Design review of an antibody Fv against bacterial acyl carrier protein

The target was a bacterial acyl carrier protein: MKPALTDLLREQFPSSTIPENTENLAIGSFAEWDSMAHFNFLMLVEENYDVRFSVEQMAELKSLAEIQHALSEMKVL

The starting Fv, numbered sequentially along each chain, was: VH: QVQLVQSGAEVKKPGESVKVSCKASGYTADNSMDHWVRQAPGQGLEWMGWIVLFADLIQYNEKFKGRVTITADKSTSTAYMELSSLRSEDTAVYYCARVSGRENYWGQGTTVTVSS VL: DIQMTQSPSSLSASVGDRVTITCKASQNVNKLLAWYQQKPGKAPKLLISSASRLQSGVPSRFSGSGSGTDFTLTISSLQPEDFATYFCQQYGNDPRTFGQGTKVEIK

Computed backbone of the complex, before any changes:
Amino acid sequence: MKPALTDLLREQFPSSTIPENTENLAIGSFAEWDSMAHFNFLMLVEENYDVRFSVEQMAELKSLAEIQHALSEMKVL
Amino acid sequence: QVQLVQSGAEVKKPGESVKVSCKASGYTADNSMDHWVRQAPGQGLEWMGWIVLFADLIQYNEKFKGRVTITADKSTSTAYMELSSLRSEDTAVYYCARVSGRENYWGQGTTVTVSS
Amino acid sequence: DIQMTQSPSSLSASVGDRVTITCKASQNVNKLLAWYQQKPGKAPKLLISSASRLQSGVPSRFSGSGSGTDFTLTISSLQPEDFATYFCQQYGNDPRTFGQGTKVEIK
Repeated sequence: MKPALTDLLREQFPSSTIPENTENLAIGSFAEWDSMAHFNFLMLVEENYDVRFSVEQMAELKSLAEIQHALSEMKVL
Repeated sequence: QVQLVQSGAEVKKPGESVKVSCKASGYTADNSMDHWVRQAPGQGLEWMGWIVLFADLIQYNEKFKGRVTITADKSTSTAYMELSSLRSEDTAVYYCARVSGRENYWGQGTTVTVSS
Repeated sequence: DIQMTQSPSSLSASVGDRVTITCKASQNVNKLLAWYQQKPGKAPKLLISSASRLQSGVPSRFSGSGSGTDFTLTISSLQPEDFATYFCQQYGNDPRTFGQGTKVEIK
């Protein structure tokens, strides 16, 4: 069973206060979610969904909604 | 099939620097994360830092931050680790590892010996 | 830094034995824990990621469990090729850190 993206956020950021409204979460939604953390998060998504994002996707996917859409197009949701 | 090939063994004197290369052959993984790990003789593994090959994002272990520099050349699919101001306790095997999706590849290791 | 403590430091076992190695993190790492096997003169080989995800090509006699701070690697029926040193590694926080290793010797 593949974890929800919000579950993976909690895995990556165990000490962060994550906003309750998750539909608009993106890089920068809380201070700990900076560029370095975002690449680690995308790598965690790749591992859990058994996918590989392209260089372009790594640069352009910034929100949970965008990531979920990309995973849907890859037919892994 | 991806192989990571590291540069050859080095013998250095205290105070010198060493630069170890790690080249992927057979596949270019522009979206990978490259790690550097060392292992002193008879001891465990010590993480030194990571770099994202196509971006200028780098994280160092603070133990090494003042002495280690990690770089990459995207055009040759090669990562580099340079350690300066060498001491005898830096004698170790230095490994690169590349993570991409669920793939985890390791180089063969580069032995660096620091002796006066 | 998160300290990783493995138990035992070494063990001897017979072919066919069930072997259990534990790893304790000084802080919560959720499931962001890997297990590596290293044979003398060789690079480490990833066996398990995410505490329990068996890597492709790794025999099913290897399994991992745990979450938070307490983790276990189990070899259900030890084989001669399993002679090696095993390391846990947390990747939930930087610097990433390894346990000190567990040497498994076959009788």

All structures and outcomes here were computed, and none was measured in an experiment.

The first candidate was heavy L53P + light L32F. Heavy L53 had no steady contact with the target, while light L32 rested against target L44. In terms of binding, the pair presumably made the binder far inferior to the start. No reliable complex emerged, leaving open whether proline distorted heavy CDR2 or phenylalanine crowded the interface.

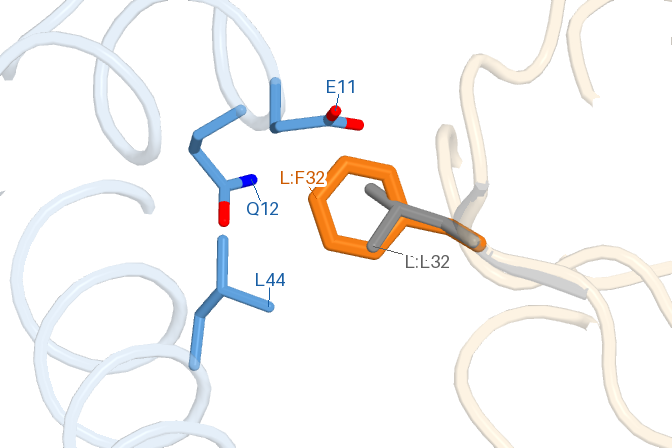
Light L32F is overlaid on the earlier pose near target E11, Q12 and L44, with the old side chain gray, the new one orange and target residues blue. The close-ups each come from a single predicted structure, whose polar contacts are dashed; only those that persist from model to model count as bonds in the text.

Next came heavy G101Y + light N28K + light S49T. Heavy G101 grazed target E46, E47 and V51, light N28 had no stable partner, and light S49 hydrogen-bonded to target E47. The predicted outcome was an improvement, making this the best design so far. The tyrosine lay across target E46, E47, D50, V51 and R52 and hydrogen-bonded to D50. Light K28 only brushed target P14, and light T49 kept the serine's bond. Filling the space beside the glycine probably helped, although that swap was not isolated.

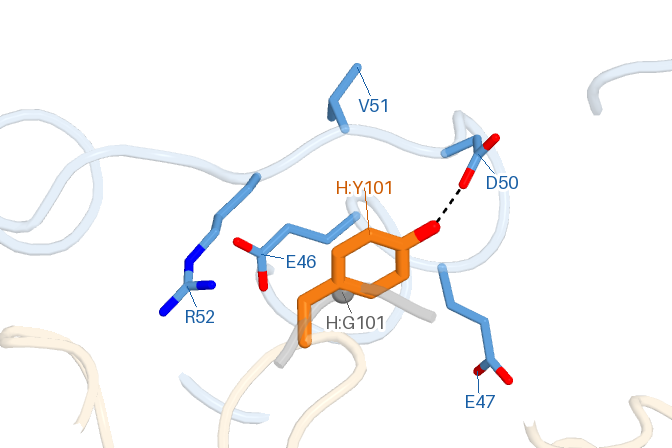
Heavy G101Y is shown with target E46, E47, D50, V51 and R52.

On this new base, light L32P + light G92Q replaced a leucine touching target E11, Q12 and L44 and a glycine skimming Q12. The computed consequence for complex formation was a loss. The glutamine reached target Q12 and P14, but the proline kept only a faint touch on E11, and light N30 lost its hydrogen bonds to the target backbone. Proline may have unsettled light CDR1.

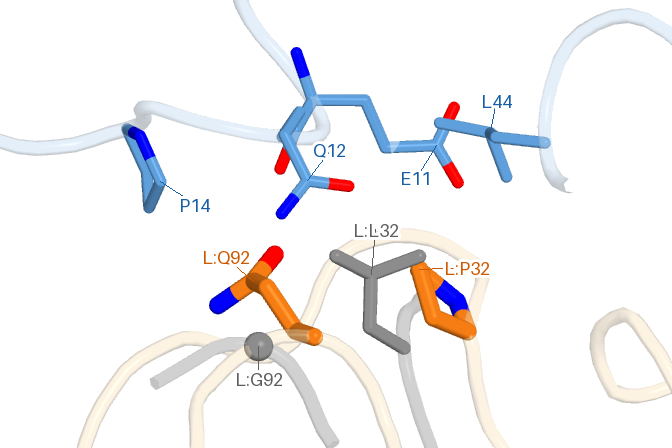
Light L32P + light G92Q is shown with target E11, Q12, P14 and L44.

Heavy F54T + heavy Y101L exchanged the phenylalanine lying against target F39, V55 and M58 and the tyrosine beside target E46 and E47. Carrying both, the binder was predicted to bind far worse than the best design so far, and it could not be placed with confidence. A small polar threonine would plausibly cover that hydrophobic patch poorly, and leucine lacks the tyrosine's ring and hydroxyl.

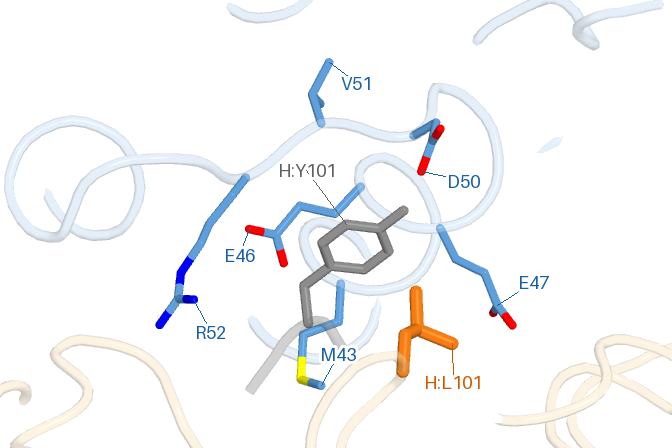
Heavy Y101L is overlaid on the earlier pose beside target M43, E46, E47, D50, V51 and R52.

Heavy L57E + heavy Y101T + light K31D changed the same tyrosine, a leucine against target M36 and F39, and a lysine whose backbone bonded to target E11. The combination greatly weakened predicted binding and gave no dependable structure. Carboxylates beside a hydrophobic surface and an acidic residue were likely liabilities, as was the missing ring.

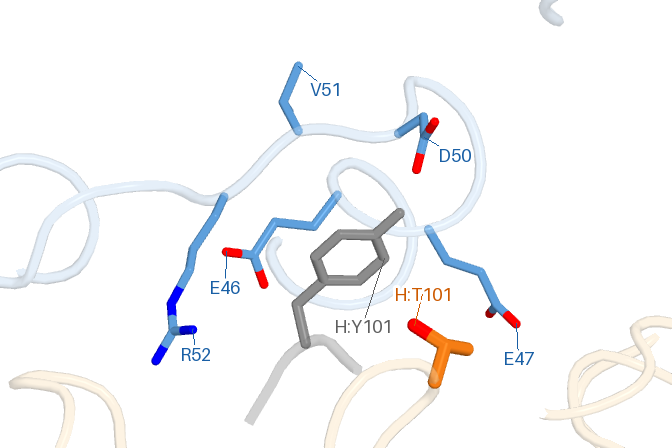
Heavy Y101T is overlaid on the earlier pose beside target E46, E47, D50, V51 and R52.

Heavy Y101G + light T49S + light G92F reverted the tyrosine and the threonine, both touching target E47, and enlarged the glycine near target Q12. This presumably left the binder far inferior to the best design so far, with no clear binding geometry. Since the start had formed an interface with both restored residues, the bulky light F92 may have added to the cost of the reversions.

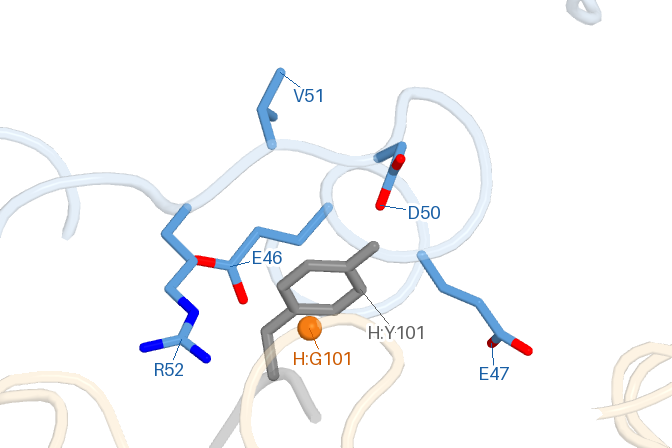
Heavy Y101G is shown with target E46, E47, D50, V51 and R52.

Heavy N31F alone replaced a CDR1 asparagine that hydrogen-bonded to the backbone of target F53 and touched V55. The modelled outcome for target engagement was essentially no change, and the swap was not kept. The ring reached target F39, M43 and M58, but the backbone bond disappeared and heavy Y101 let go of target D50 and V51. The gains and losses may have cancelled.

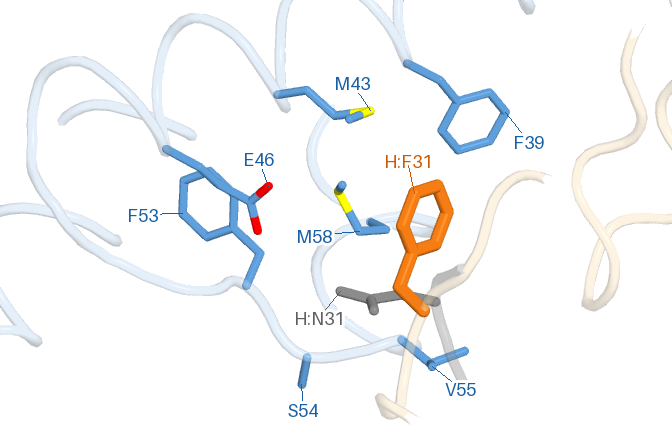
Heavy N31F is shown with target F39, M43, E46, F53, S54, V55 and M58.

Heavy F54L + heavy L57F + heavy Y101N altered two residues flanking target F39, along with the tyrosine bonded to target D50. The predicted consequence was a large loss. No trustworthy complex was available to explain it, but keeping heavy positions 54 and 57 hydrophobic was not enough in this combination.

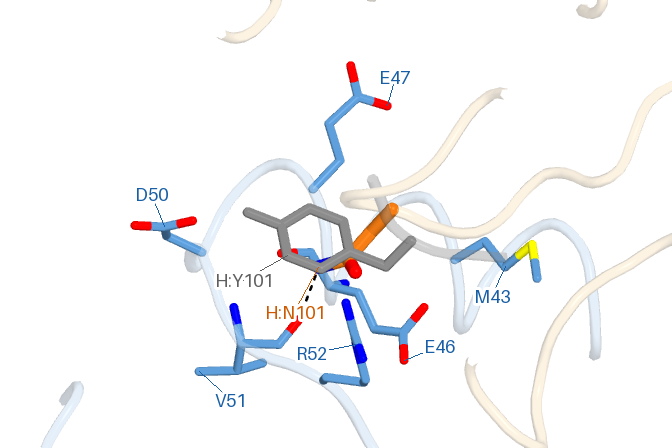
Heavy Y101N is shown with target M43, E46, E47, D50, V51 and R52.

Heavy Y101G + light K28H + light S50G removed that tyrosine, the lysine brushing target P14 and a serine hydrogen-bonded to target E47. With these swaps, the binder was expected to bind worse than the best design so far. The histidine met target E11 and light N30 found new partners, but both glycines made only glancing contact. Lost side-chain coverage around target E47 was a likely cause.

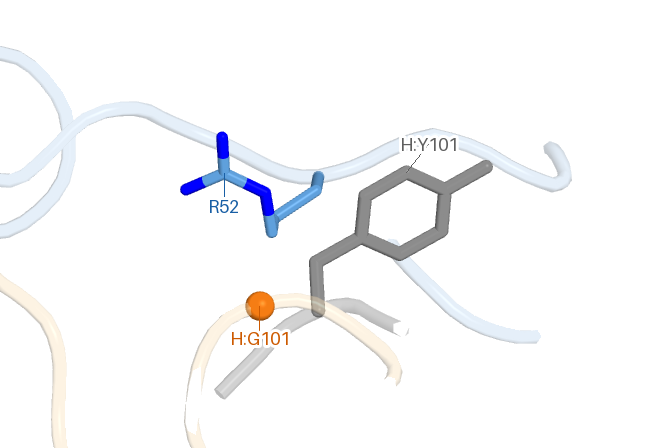
Heavy Y101G is shown near target R52, with the earlier binder overlaid on the new pose.

Heavy N31T + light S50R replaced the asparagine bonded to the backbone of target F53 and the serine bonded to target E47. The pair strengthened predicted binding and became the best design so far. The arginine formed a salt bridge with target E11, lay against E47 and hydrogen-bonded to N48, while the threonine kept only the contact with V55. Heavy Y101 shifted from target D50 and V51 toward M43 and a hydrogen bond with E46. A long, positive side chain seemed well suited to this acidic surface, though the credit could not be divided between the swaps.

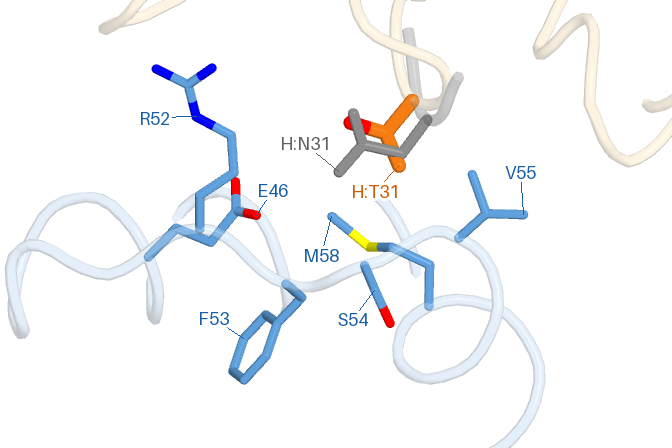
Heavy N31T is shown with target E46, R52, F53, S54, V55 and M58.

From there, heavy T31V + light L32R changed the threonine against target V55 and the leucine against target E11 and Q12. For binding, this presumably made the candidate inferior to the best design so far. The valine added target F39 and M58, and the arginine bonded to Q12 and touched L44. However, heavy V52 and Q59 lost target M36, and heavy Y101 lost target M43, suggesting that the local gains disturbed the fit elsewhere.

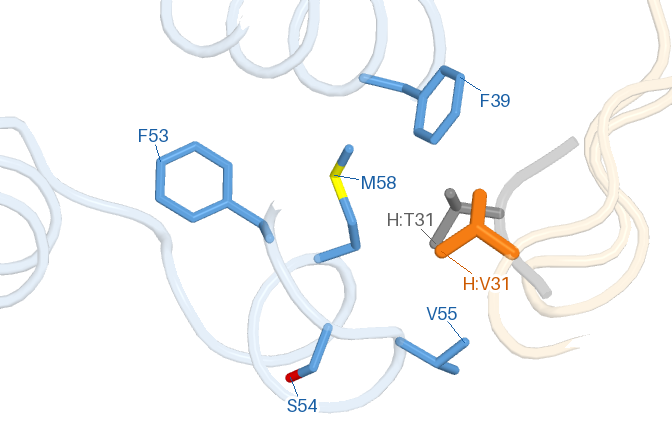
Heavy T31V is shown with target F39, F53, S54, V55 and M58.

Heavy Y101G + light R50S reverted the tyrosine on target M43, E46 and E47 and the arginine spanning target E11, E47 and N48. The computed outcome was a large loss, with no convincing placement on the target. That fitted the idea that one or both side chains had driven the earlier gains.

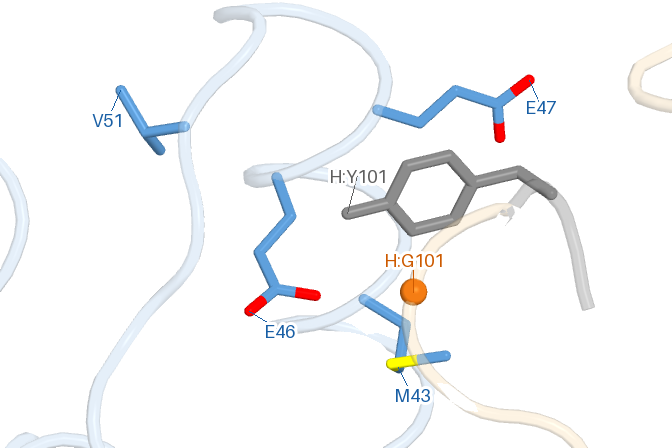
Heavy Y101G is overlaid on the earlier pose beside target M43, E46, E47 and V51.

Heavy Y101K + heavy R102H changed the same tyrosine and its CDR3 neighbor, an arginine that touched target M43 and R52 and formed a salt bridge with E46. The consequence for complex formation was a steep predicted loss. The lysine paired with target D50 and the histidine bonded to the backbone of target V51, but neither held M43 or E46. The new polar contacts apparently could not replace that grip on the helix.

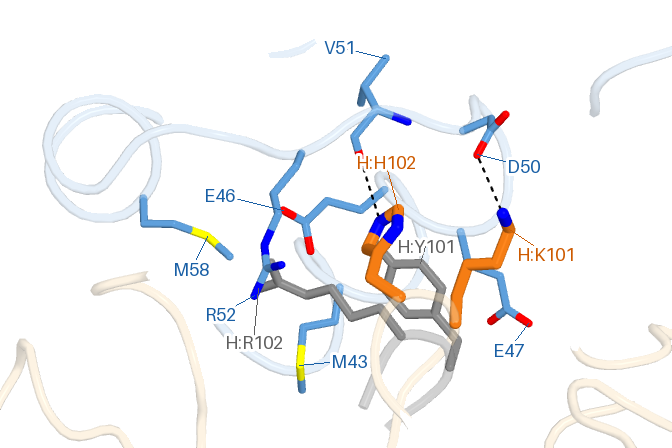
Heavy Y101K + heavy R102H is shown with target M43, E46, E47, D50, V51, R52 and M58.

Heavy T31F alone replaced the threonine resting on target V55. Carrying it, the binder was predicted to bind worse than the best design so far. The ring again reached target F39, M43 and M58 while giving up V55. The contacts did not clearly explain the decline, but phenylalanine had now failed to improve on either asparagine or threonine here.

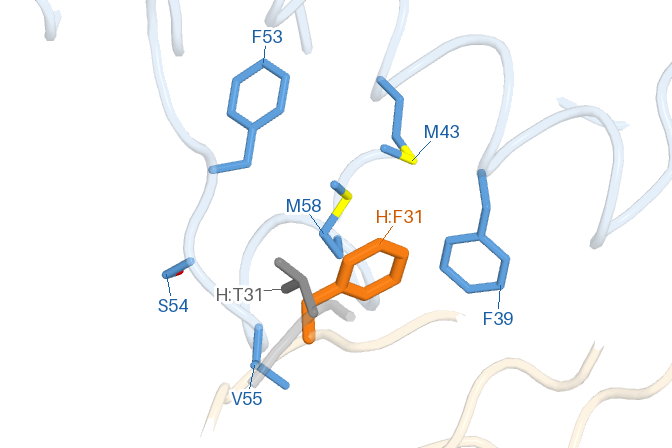
Heavy T31F is shown with target F39, M43, F53, S54, V55 and M58.

Heavy L57Y + light R50T replaced the leucine on target S35, M36 and F39 and the arginine paired with target E11. The swaps sharply weakened modelled binding. The tyrosine no longer touched target M36, and the threonine hydrogen-bonded to target E47 but lacked the arginine's links to E11 and N48. Either change could have been responsible.

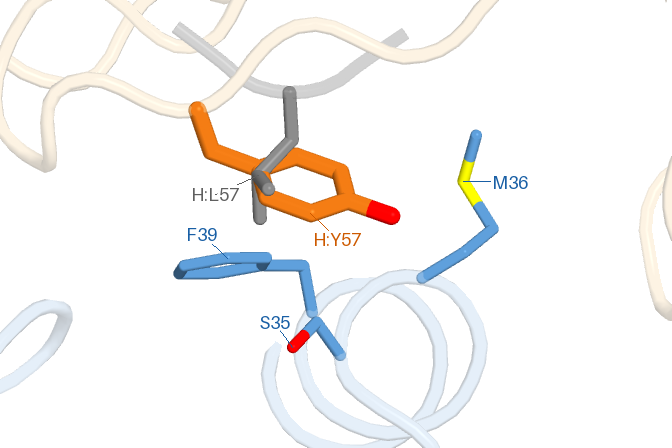
Heavy L57Y is shown with target S35, M36 and F39.

Heavy A55L enlarged a CDR2 alanine that touched target F39. In terms of binding, it presumably made the binder superior to the best design so far, and it was carried forward. The leucine kept target F39 and also reached A59, probably extending the hydrophobic contact enough to outweigh a lost salt bridge between light R53 and target D50.

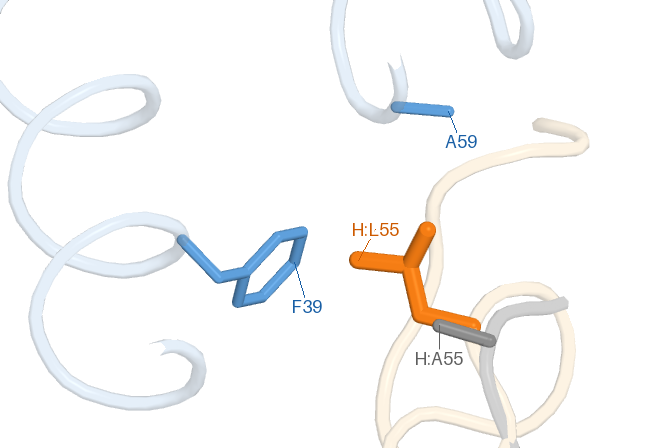
Heavy A55L is shown with target F39 and A59.

Light N30Y + light R53Y replaced an asparagine hydrogen-bonded to the backbone of target R10 and E11 and an arginine holding target E47 by both backbone and carboxylate. The predicted outcome for engagement was a large loss. Light Y30 retained only target P14, and light Y53 scarcely reached target E47. The rings apparently could not reproduce the hydrogen-bond geometry or the charge of the residues they replaced.

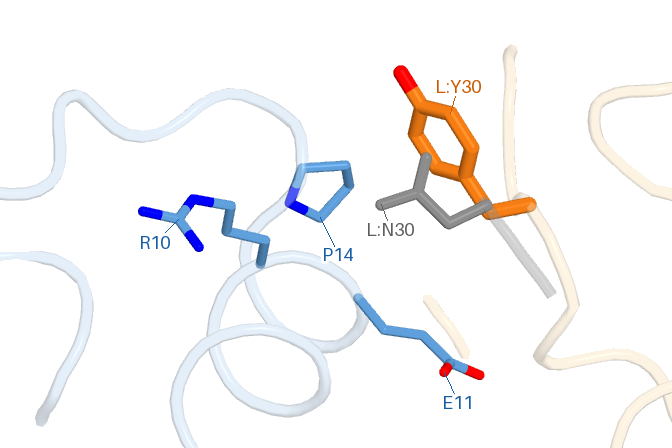
Light N30Y is shown with target R10, E11 and P14.

The best design overall, predicted to bind far better than the start and with a confidently modelled interface, carried heavy N31T + A55L + G101Y and light N28K + S49T + S50R: VH: QVQLVQSGAEVKKPGESVKVSCKASGYTADTSMDHWVRQAPGQGLEWMGWIVLFLDLIQYNEKFKGRVTITADKSTSTAYMELSSLRSEDTAVYYCARVSYRENYWGQGTTVTVSS VL: DIQMTQSPSSLSASVGDRVTITCKASQKVNKLLAWYQQKPGKAPKLLITRASRLQSGVPSRFSGSGSGTDFTLTISSLQPEDFATYFCQQYGNDPRTFGQGTKVEIK

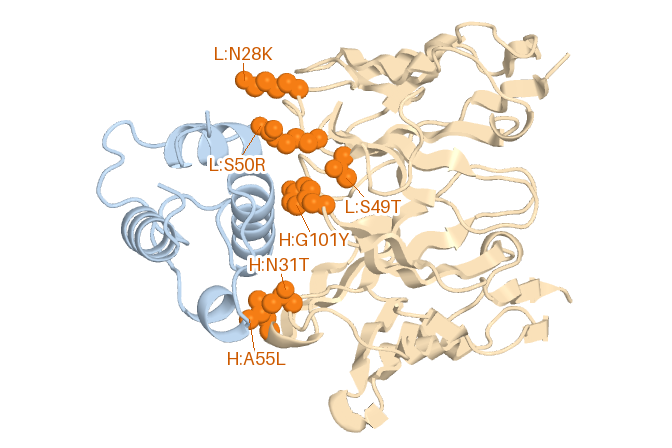
The whole final complex is shown with the target pale blue, the binder pale orange and the side chains that differ from the start as orange spheres.

The predictions favored hydrophobic coverage of target M36, F39, V55, M58 and A59, supplied by heavy M33, W50, V52, F54, L55 and L57. Leucine at heavy 55 was the only gain traced to a single swap. Over target M43, E46 and E47, they favored tyrosine at heavy 101 beside arginine at heavy 102. Every candidate that removed this tyrosine fared worse, although each carried other swaps too. At heavy 31, a small threonine was preferred to phenylalanine.

On the light chain, the predictions favored arginines at 50 and 53 facing target E11 and E47, an asparagine at 30 to bond with the target backbone, and leucine at 32, while light R96 supplied a hydrogen bond to target N40. Judging mostly from combined swaps, they argued against prolines in the loops, acidic residues near target E11 or the hydrophobic patch, smaller residues at heavy 54 and light 50, and aromatic rings in place of well-placed polar side chains.